Client: The target is a MarR family DNA-binding transcriptional regulator from Actinomycetota.

Target sequence: MSNPMQPAAVVHADEVAALQDVSLRLTRKLRKRSQTELTMSQISALSTIQRHGPLRVGDLARREQISKSSVTRLVARLEETDYLERRVDPEDGRSFVVVITAHGHDLLAASRQRANEFLAHQVGRLSEDDRHAIFAALPSLERLVTLS

Starting binder: SKSKKELLEEIRKAYDEAFEEFKKAAKKKGRDDDDDDDMEDFRKEFEAEFADAPGGDLVDLVEDQMNQYAQFFGDFFSDIFEDLKNDLLKIVLQ

Computed backbone of the complex, before any changes:
């Protein structure tokens, strides 16, 4: 675990702030175009359950960084939509876990497809130089997001 | 002592003030109307959650939602969301 880091290159704060800002704005645009049925909080929780479920409510609250009271309401709402369900925790019969349903998987898959279609449309409207610059940066962005 | 309807009116006023500051900050950065639309979407989400939440949950609701908005919009807007959070906490704690 203790691998001494190489001395970091000089990084300009304005460029870091701009990268963060653009990344967040792109994420908002894609989420807004992916679906309008669920709130941002609901889609985030459902995605987390898809990736890490089954989950106890407390574990979901920790992952979403919200209170247990808030996640309890989110779970109740998502149960009403049939996108998740509760099951008795097999390791503790007094508690339950939340599990994504087939309908929840279908919603997330359709949402991802719509976001990809929107992104493809937007990229198609850029100049050739801008498209080239964006796609040339993808390997560097992949390395950035995989740093530990 | 105040009803949820009365609290909601105070909340709307606090959001209106924050929304005006948000619009000024977004215009200063040369941003388009997408940021305003996102802010309005979060306002609607908060109001819907506020309507459903028991009174004992309102502090958590304010903190959770404002922290999520701040993370979602990033550091440029963080002061606006911190001010809104403090205003909303005063309202729900009265």
């Amino acid at each position: 675990m203790s691998n001494p880091m190489q001395p970091a290159a000089v990084v300009h704060a304005d460029e870091v702030a701009a990268l963060q800002d653009v990344s967040l704005r792109l994420t908002r645009k894609l989420r807004k175009r992916s679906q309008t049925e669920l709130t941002m909080s609901q889609i985030s929780a459902l995605s987390t359950i898809q990736r890490h479920g089954p989950l106890r409510v407390g574990d979901l609250a920790r992952r979403e960084q919200i209170s247990k009271s808030s996640v309890t309401r989110l779970v109740a709402r998502l149960e009403e939509t049939d996108y998740l369900e509760r099951r008795v925790d097999p390791e503790d019969g007094r508690s339950f876990v939340v599990v994504i349903t087939a309908h929840g998987h279908d919603l997330l898959a359709a949402s991802r497809q719509r976001a990809n279609e929107f992104l493809a449309h937007q990229v198609g409207r850029l100049s050739e130089d801008d498209r080239h610059a964006i796609f040339a940066a993808l390997p560097s962005l992949e390395r950035l997001v995989t740093l530990s | 002592s105040k009803s949820k309807k009365e609290l909601l009116e105070e909340i709307r006023k606090a959001y209106d003030e924050a929304f005006e500051e948000f619009k000024k900050a977004a215009k200063k950065k040369g941003r388009d109307d997408d940021d305003d639309d996102d802010m309005e979407d979060f306002r609607k989400e908060f109001e819907a959650e506020f309507a459903d939440a028991p009174g004992g949950d309102l502090v958590d609701l304010v903190e959770d939602q404002m922290n999520q908005y701040a993370q979602f919009f990033g550091d440029f807007f963080s002061d606006i969301f911190e001010d809104l959070k403090n205003d909303l906490l005063k309202i729900v704690l009265q």

Consultant: Every structure and binding outcome here is a prediction, with no experimental measurement behind it.

Client: Tell me whether the binder's p.Phe72Asp variant gains or loses affinity.

Consultant: Neither; predicted affinity is about the same. Binder Phe72 rests against target Arg28 and Met40. Aspartate gives up that packing but keeps the backbone hydrogen bond to Arg28, which needs no particular side chain. The starting binder remains the working design.

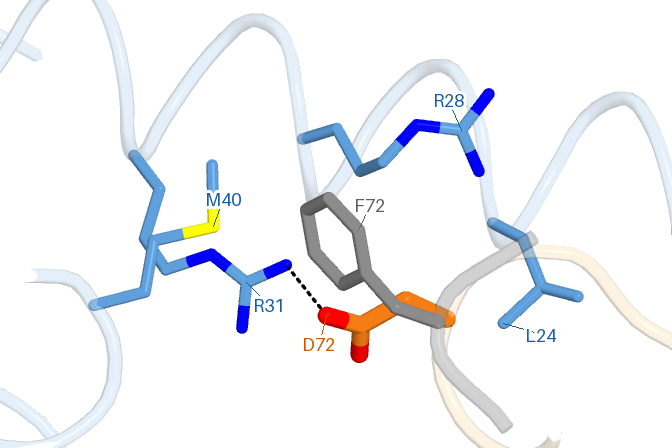
The p.Phe72Asp mutation near target Arg28 and Met40, with the old side chain gray, the new one orange and target residues blue. These views use one predicted model apiece and draw its polar contacts as dashes; the discussion ignores those that don't recur across predictions.

Client: Does p.Asp57Tyr improve affinity?

Consultant: No, predicted affinity drops sharply. Tyrosine still touches target Ser69 but, being neutral, loses aspartate's salt bridge to target Arg73. Binder Ala53 also loses its packing there, so both charge and fit may matter.

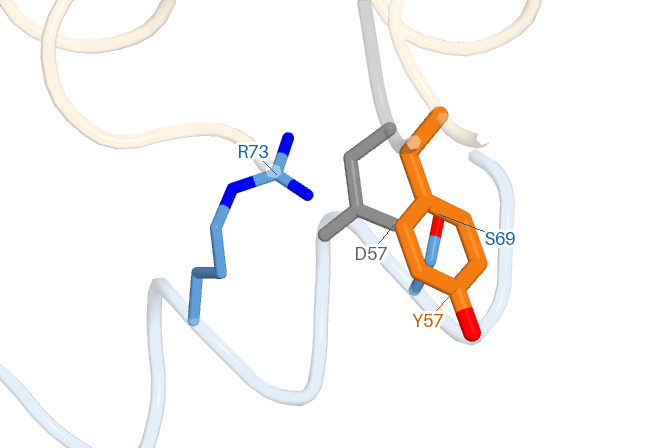
p.Asp57Tyr beside target Ser69 and Arg73.

Client: How does p.Phe42Tyr with p.Leu61Arg look for binding?

Consultant: Poor; modelled binding deteriorates greatly. Binder Phe42 lies against target Met40, while Leu61 grazes target Ser70 and Arg73. Arginine there might repel Arg73, but the variant cannot be placed reliably, so contacts offer no explanation.

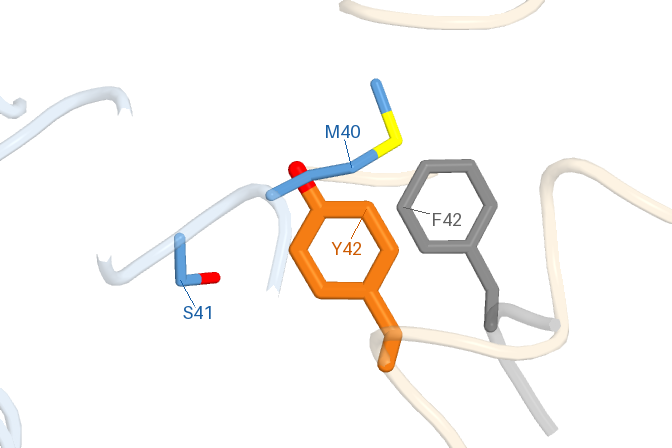
p.Phe42Tyr beside target Met40 and Ser41.

Client: Does p.Asp34Trp with p.Asp64Trp gain or lose affinity?

Consultant: It loses much of its predicted affinity. Binder Asp34 pairs with target Lys29, and Asp64 hydrogen-bonds to target Ser67 and Ser70. Bulky tryptophans probably suit these polar sites badly, though the new binding geometry is uncertain.

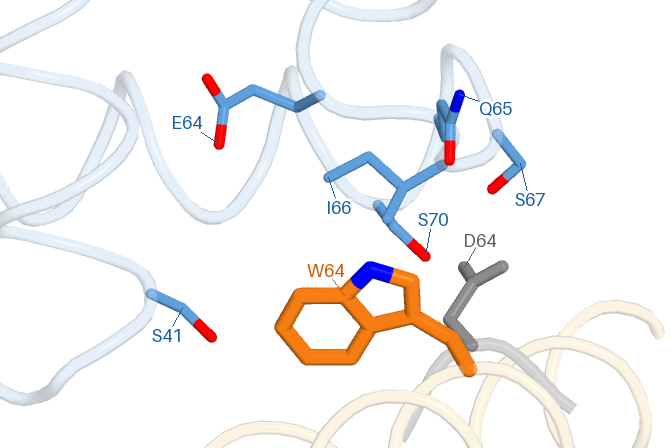
p.Asp64Trp near target Ile66, Ser67 and Ser70.

Client: Could you tell me whether p.Asp38Gly with p.Phe42Met improves affinity?

Consultant: No, computed affinity is steady, and the working design stays. Glycine drops the salt bridges to target Arg28 and Lys32, while methionine keeps the contact with target Met40. Those bridges seem dispensable, or new contacts elsewhere compensate.

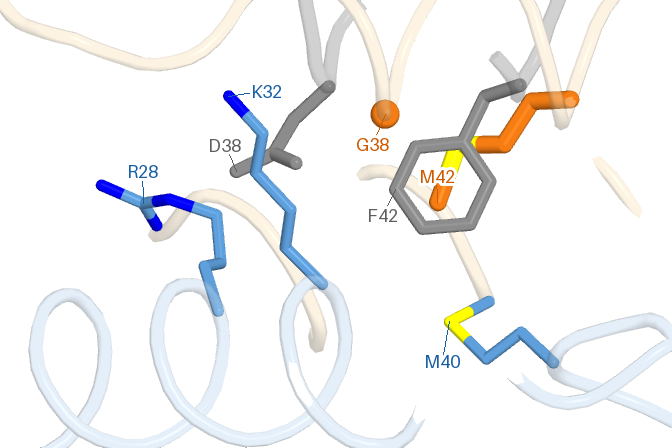
p.Asp38Gly and p.Phe42Met with target Arg28, Lys32 and Met40.

Client: How does p.Gln68Met with p.Phe73Met look?

Consultant: Promising: predicted binding improves, and this becomes the working design. In the binder's third helix, position 68 trades a hydrogen bond to target Ser41 for packing against Met40 and Ser41, while Met73 keeps phenylalanine's contact with target Arg28. Binder Tyr69 also reaches Met40. Better nonpolar cover of that methionine may help, but neither mutation can be credited alone.

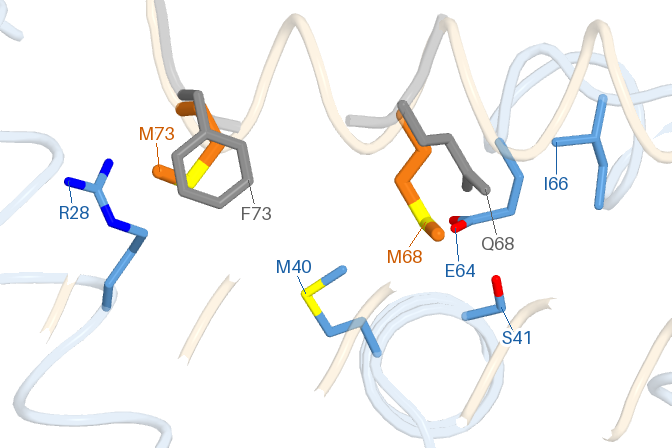
p.Gln68Met and p.Phe73Met with target Arg28, Met40 and Ser41.

Client: Tell me whether p.Arg31Pro with p.Phe42Ile gains or loses affinity.

Consultant: Neither; expected affinity hardly moves, so both are left out. Proline removes the binder loop's salt bridge to target Asp21, but also a positive charge near target Arg25 and Arg28, and these effects may cancel. Isoleucine retains little of phenylalanine's contact with target Met40.

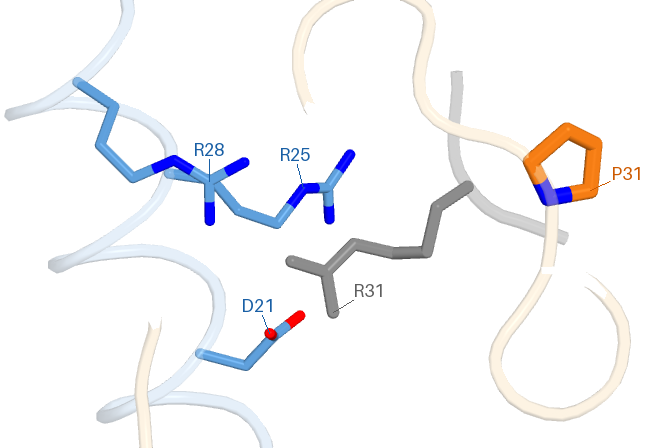
p.Arg31Pro near target Asp21, Arg25 and Arg28.

Client: Does p.Gly74Val with p.Asp75Asn improve affinity?

Consultant: No, predicted affinity drops. These binder loop residues originally just brush target Leu24 and Gln20. Valine now presses on target Asp21, and asparagine finds no lasting partner. Losing glycine's flexibility or the negative charge could be responsible.

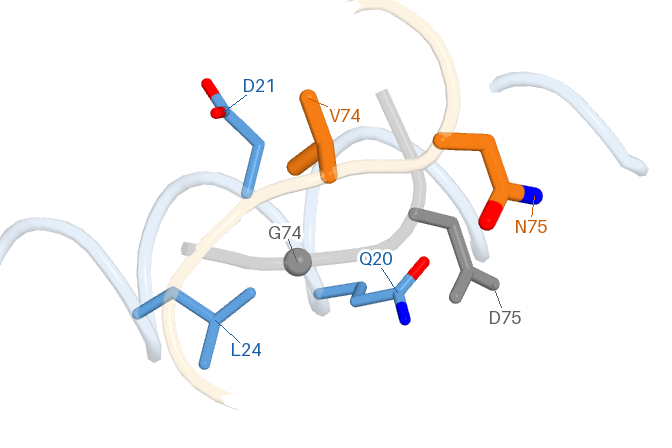
p.Gly74Val and p.Asp75Asn with target Gln20, Asp21 and Leu24.

Client: How does p.Glu45Phe with p.Asp57Met look for binding?

Consultant: Poor; computed binding is far weaker. Phenylalanine still touches target Thr39 but loses glutamate's hydrogen bond to the target Met40 backbone. Methionine lies against target Ser69 and Arg73 without the former salt bridge. Nonpolar contact apparently cannot replace one or both acids.

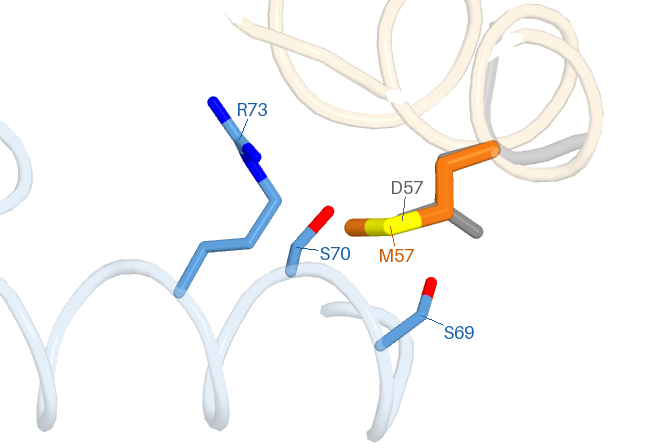
p.Asp57Met near target Ser69, Ser70 and Arg73.

Client: Does p.Asp35Phe with p.Met73Gln gain or lose affinity?

Consultant: It loses heavily in the prediction. Binder position 35 gives up its salt bridge to target Arg28, while Gln73 keeps the packing on that arginine and adds a hydrogen bond. The missing bridge is a plausible cause, but it is not isolated.

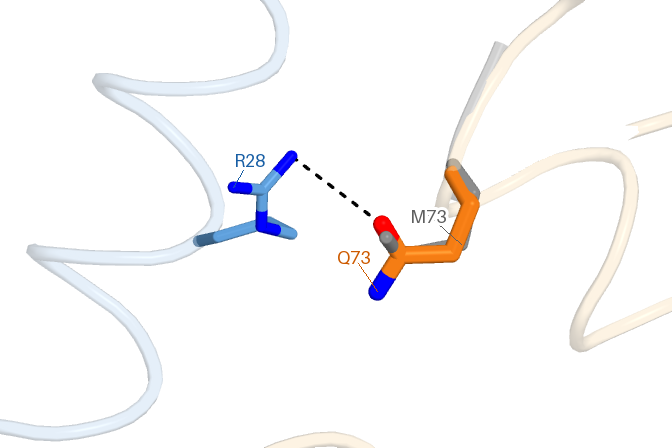
p.Met73Gln beside target Arg28.

Client: Does p.Asp34Glu with p.Glu45Tyr improve affinity?

Consultant: No, modelled affinity is steady, and neither is kept. The acid at binder position 34 switches from target Lys29 to Arg25. Tyrosine stays against target Thr39 and hydrogen-bonds to target Arg31 instead of the Met40 backbone, perhaps an even trade.

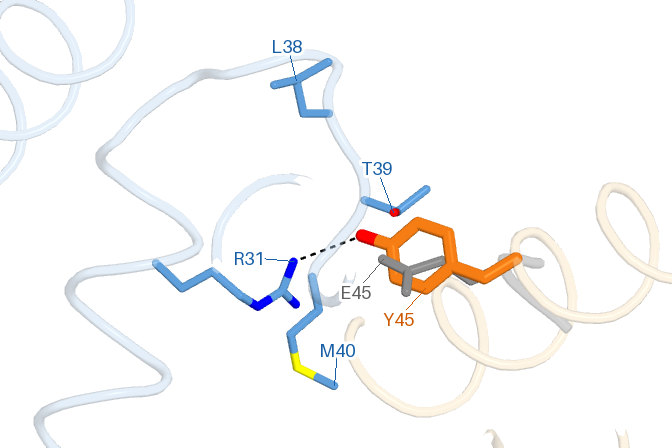
p.Glu45Tyr near target Arg31, Thr39 and Met40.

Client: How does p.Asp57Gly with p.Met73Tyr look?

Consultant: Poor; predicted binding falls steeply. Glycine loses the packing on target Ser69 and the bridge to target Arg73. Tyrosine maintains contact with target Arg28, but binder Asp38 lets go of it. All three variants replacing binder Asp57 fare badly, though only one tests it alone.

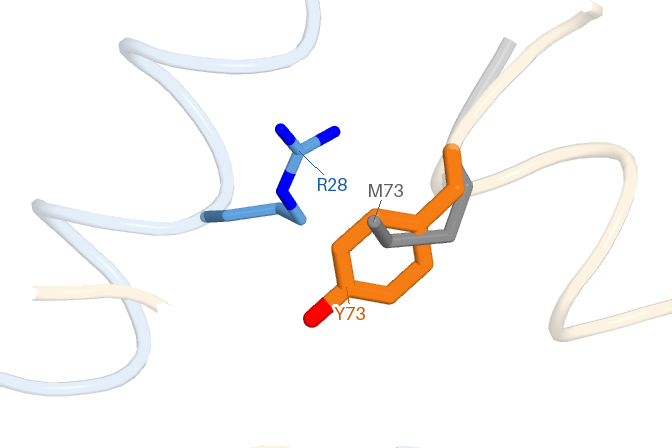
p.Met73Tyr beside target Arg28.

Client: Tell me whether p.Glu45Asp gains or loses affinity.

Consultant: It gains predicted affinity and joins the working design. The shorter acid, in the binder's second helix, keeps its contacts with target Thr39 and the Met40 backbone. Binder Glu49 now hydrogen-bonds to Thr39, and binder Asp52 settles against target Arg73, suggesting a closer fit. Binder Asp57 loses its bridge to Arg73, so that bridge alone may not explain its importance.

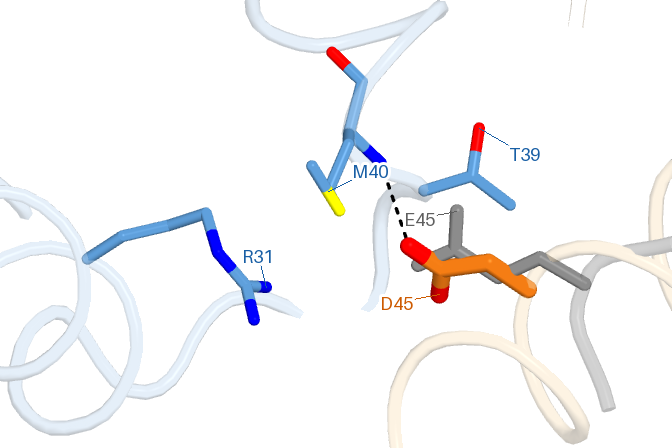
p.Glu45Asp near target Arg31, Thr39 and Met40.

Client: Does p.Glu49Ala with p.Tyr69Leu improve affinity?

Consultant: No, expected affinity drops sharply. Alanine forfeits the hydrogen bond to target Thr39 and the salt bridge to target Arg73, while leucine loses tyrosine's hold on target Met40. Either side chain could account for the decline.

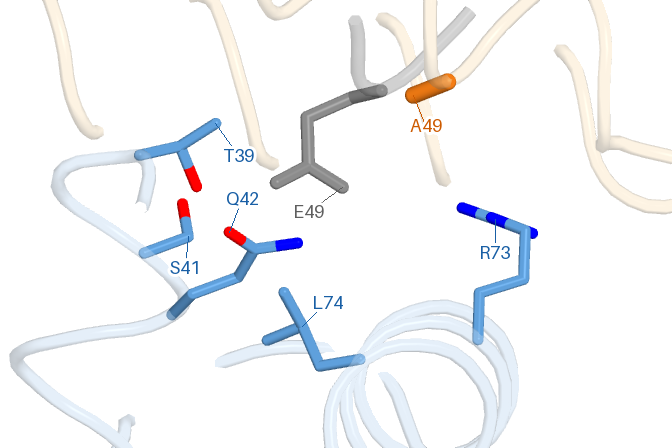
p.Glu49Ala near target Thr39 and Arg73.

Client: How does p.Asp37Glu with p.Asp38Ala look for binding?

Consultant: Unremarkable, with predicted binding about unchanged, so neither is adopted. Alanine removes the bridges to target Arg28 and Lys32, while the longer glutamate makes fuller contact with Lys32. Binder Asp38 again appears replaceable.

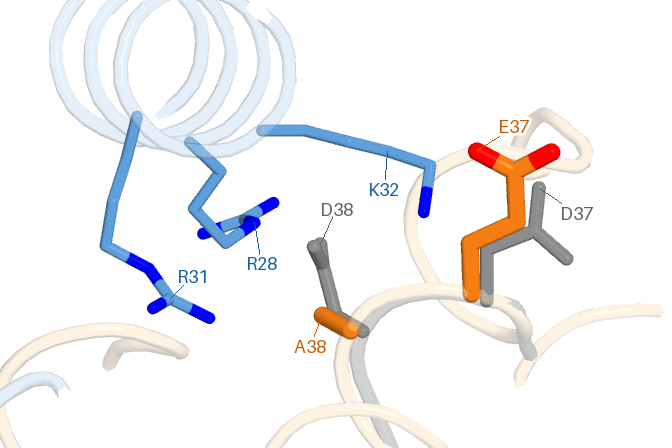
p.Asp38Ala and p.Asp37Glu with target Arg28, Arg31 and Lys32.

Client: Does p.Ala53Arg gain or lose affinity?

Consultant: It loses computed affinity. Alanine in this binder loop scarcely reaches target Arg73, whereas arginine lies against it and hydrogen-bonds to target Ser70. However, binder Glu49 loses its bridge to Arg73, and binder Asp52 switches from target Arg77 to Arg73. The added positive charge probably disturbs this network.

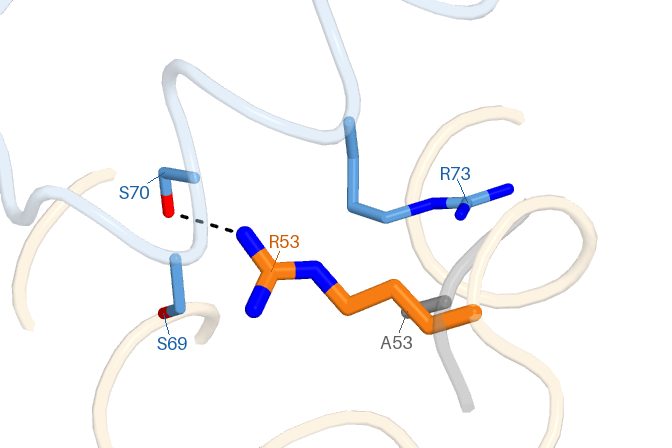
p.Ala53Arg near target Ser69, Ser70 and Arg73.

Client: Could you tell me whether p.Phe72Asp with p.Ile80Val improves affinity?

Consultant: Yes, predicted affinity improves, and both enter the working design. Binder Asp72 keeps the backbone bond to target Arg28 and the contact with target Met40, and forms a salt bridge with target Arg31, which phenylalanine only rests against. Binder position 80 has no stable target contact either way. The bridge may explain the gain, but p.Phe72Asp alone is neutral in the starting binder, so the intervening mutations or the valine may contribute.

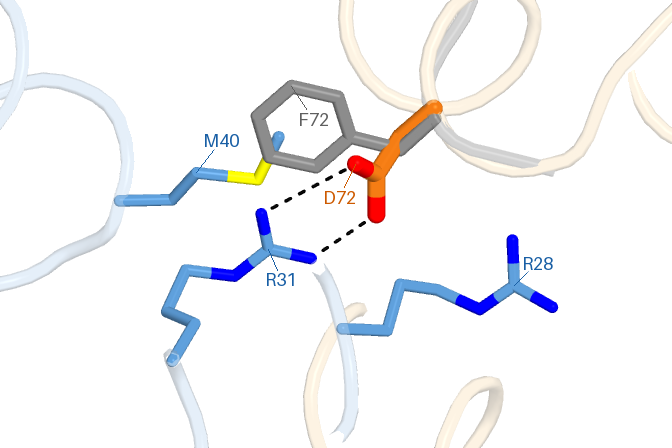
p.Phe72Asp near target Arg28, Arg31 and Met40.

Client: How does p.Gln65Tyr with p.Gly74Tyr look?

Consultant: Poor; modelled binding deteriorates greatly. Binder Tyr65 preserves the hydrogen bond to target Ser41, and Tyr74 adds packing on target Gln20 and Leu24. Yet binder Glu49, Asp52 and Asp57 each lose a packing contact, so the extra bulk may shift the binder.

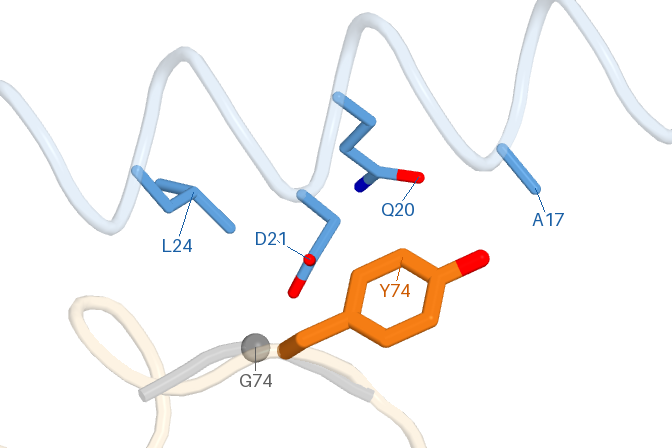
p.Gly74Tyr near target Gln20, Asp21 and Leu24.

Client: Which design comes out best overall?

Consultant: The one carrying p.Glu45Asp, p.Gln68Met, p.Phe72Asp, p.Phe73Met and p.Ile80Val. It is predicted to bind far better than the starting binder, with a confidently modelled interface.

Its sequence: SKSKKELLEEIRKAYDEAFEEFKKAAKKKGRDDDDDDDMEDFRKDFEAEFADAPGGDLVDLVEDQMNMYAQDMGDFFSDVFEDLKNDLLKIVLQ

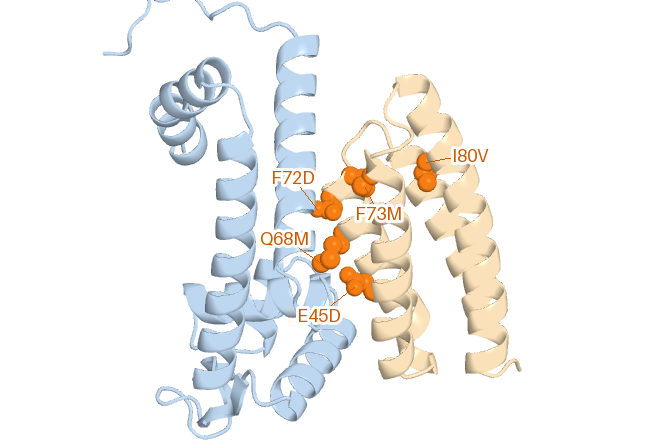
The whole final complex, with the target pale blue, the binder pale orange and side chains that differ from the start as orange spheres.

Client: What does this target want from a binder?

Consultant: The predictions favor acidic helices facing the target's arginines and lysines, with nonpolar packing around target Met40. On the binder's second helix, that means Asp35 for target Arg28, a short acid at 45 for the Met40 backbone, Glu49 for target Thr39 and Arg73, and Asp52 for target Arg77.

On the third helix, they favor keeping Asp57, with Asp60 and Asp64 hydrogen-bonding to target Ser67, Ser69 and Ser70 between them. Binder Met68 and Tyr69 cover target Met40, Asp72 pairs with target Arg31, and Met73 lies along target Arg28. Binder positions 31 and 38 look more forgiving, and 42 appears to accept methionine or isoleucine.

The predictions disfavor replacing binder Asp57, adding arginine near target Arg73, putting tryptophan into polar sites, and enlarging binder Gly74. Many of these preferences rest on paired mutations, so they are less certain for any single position.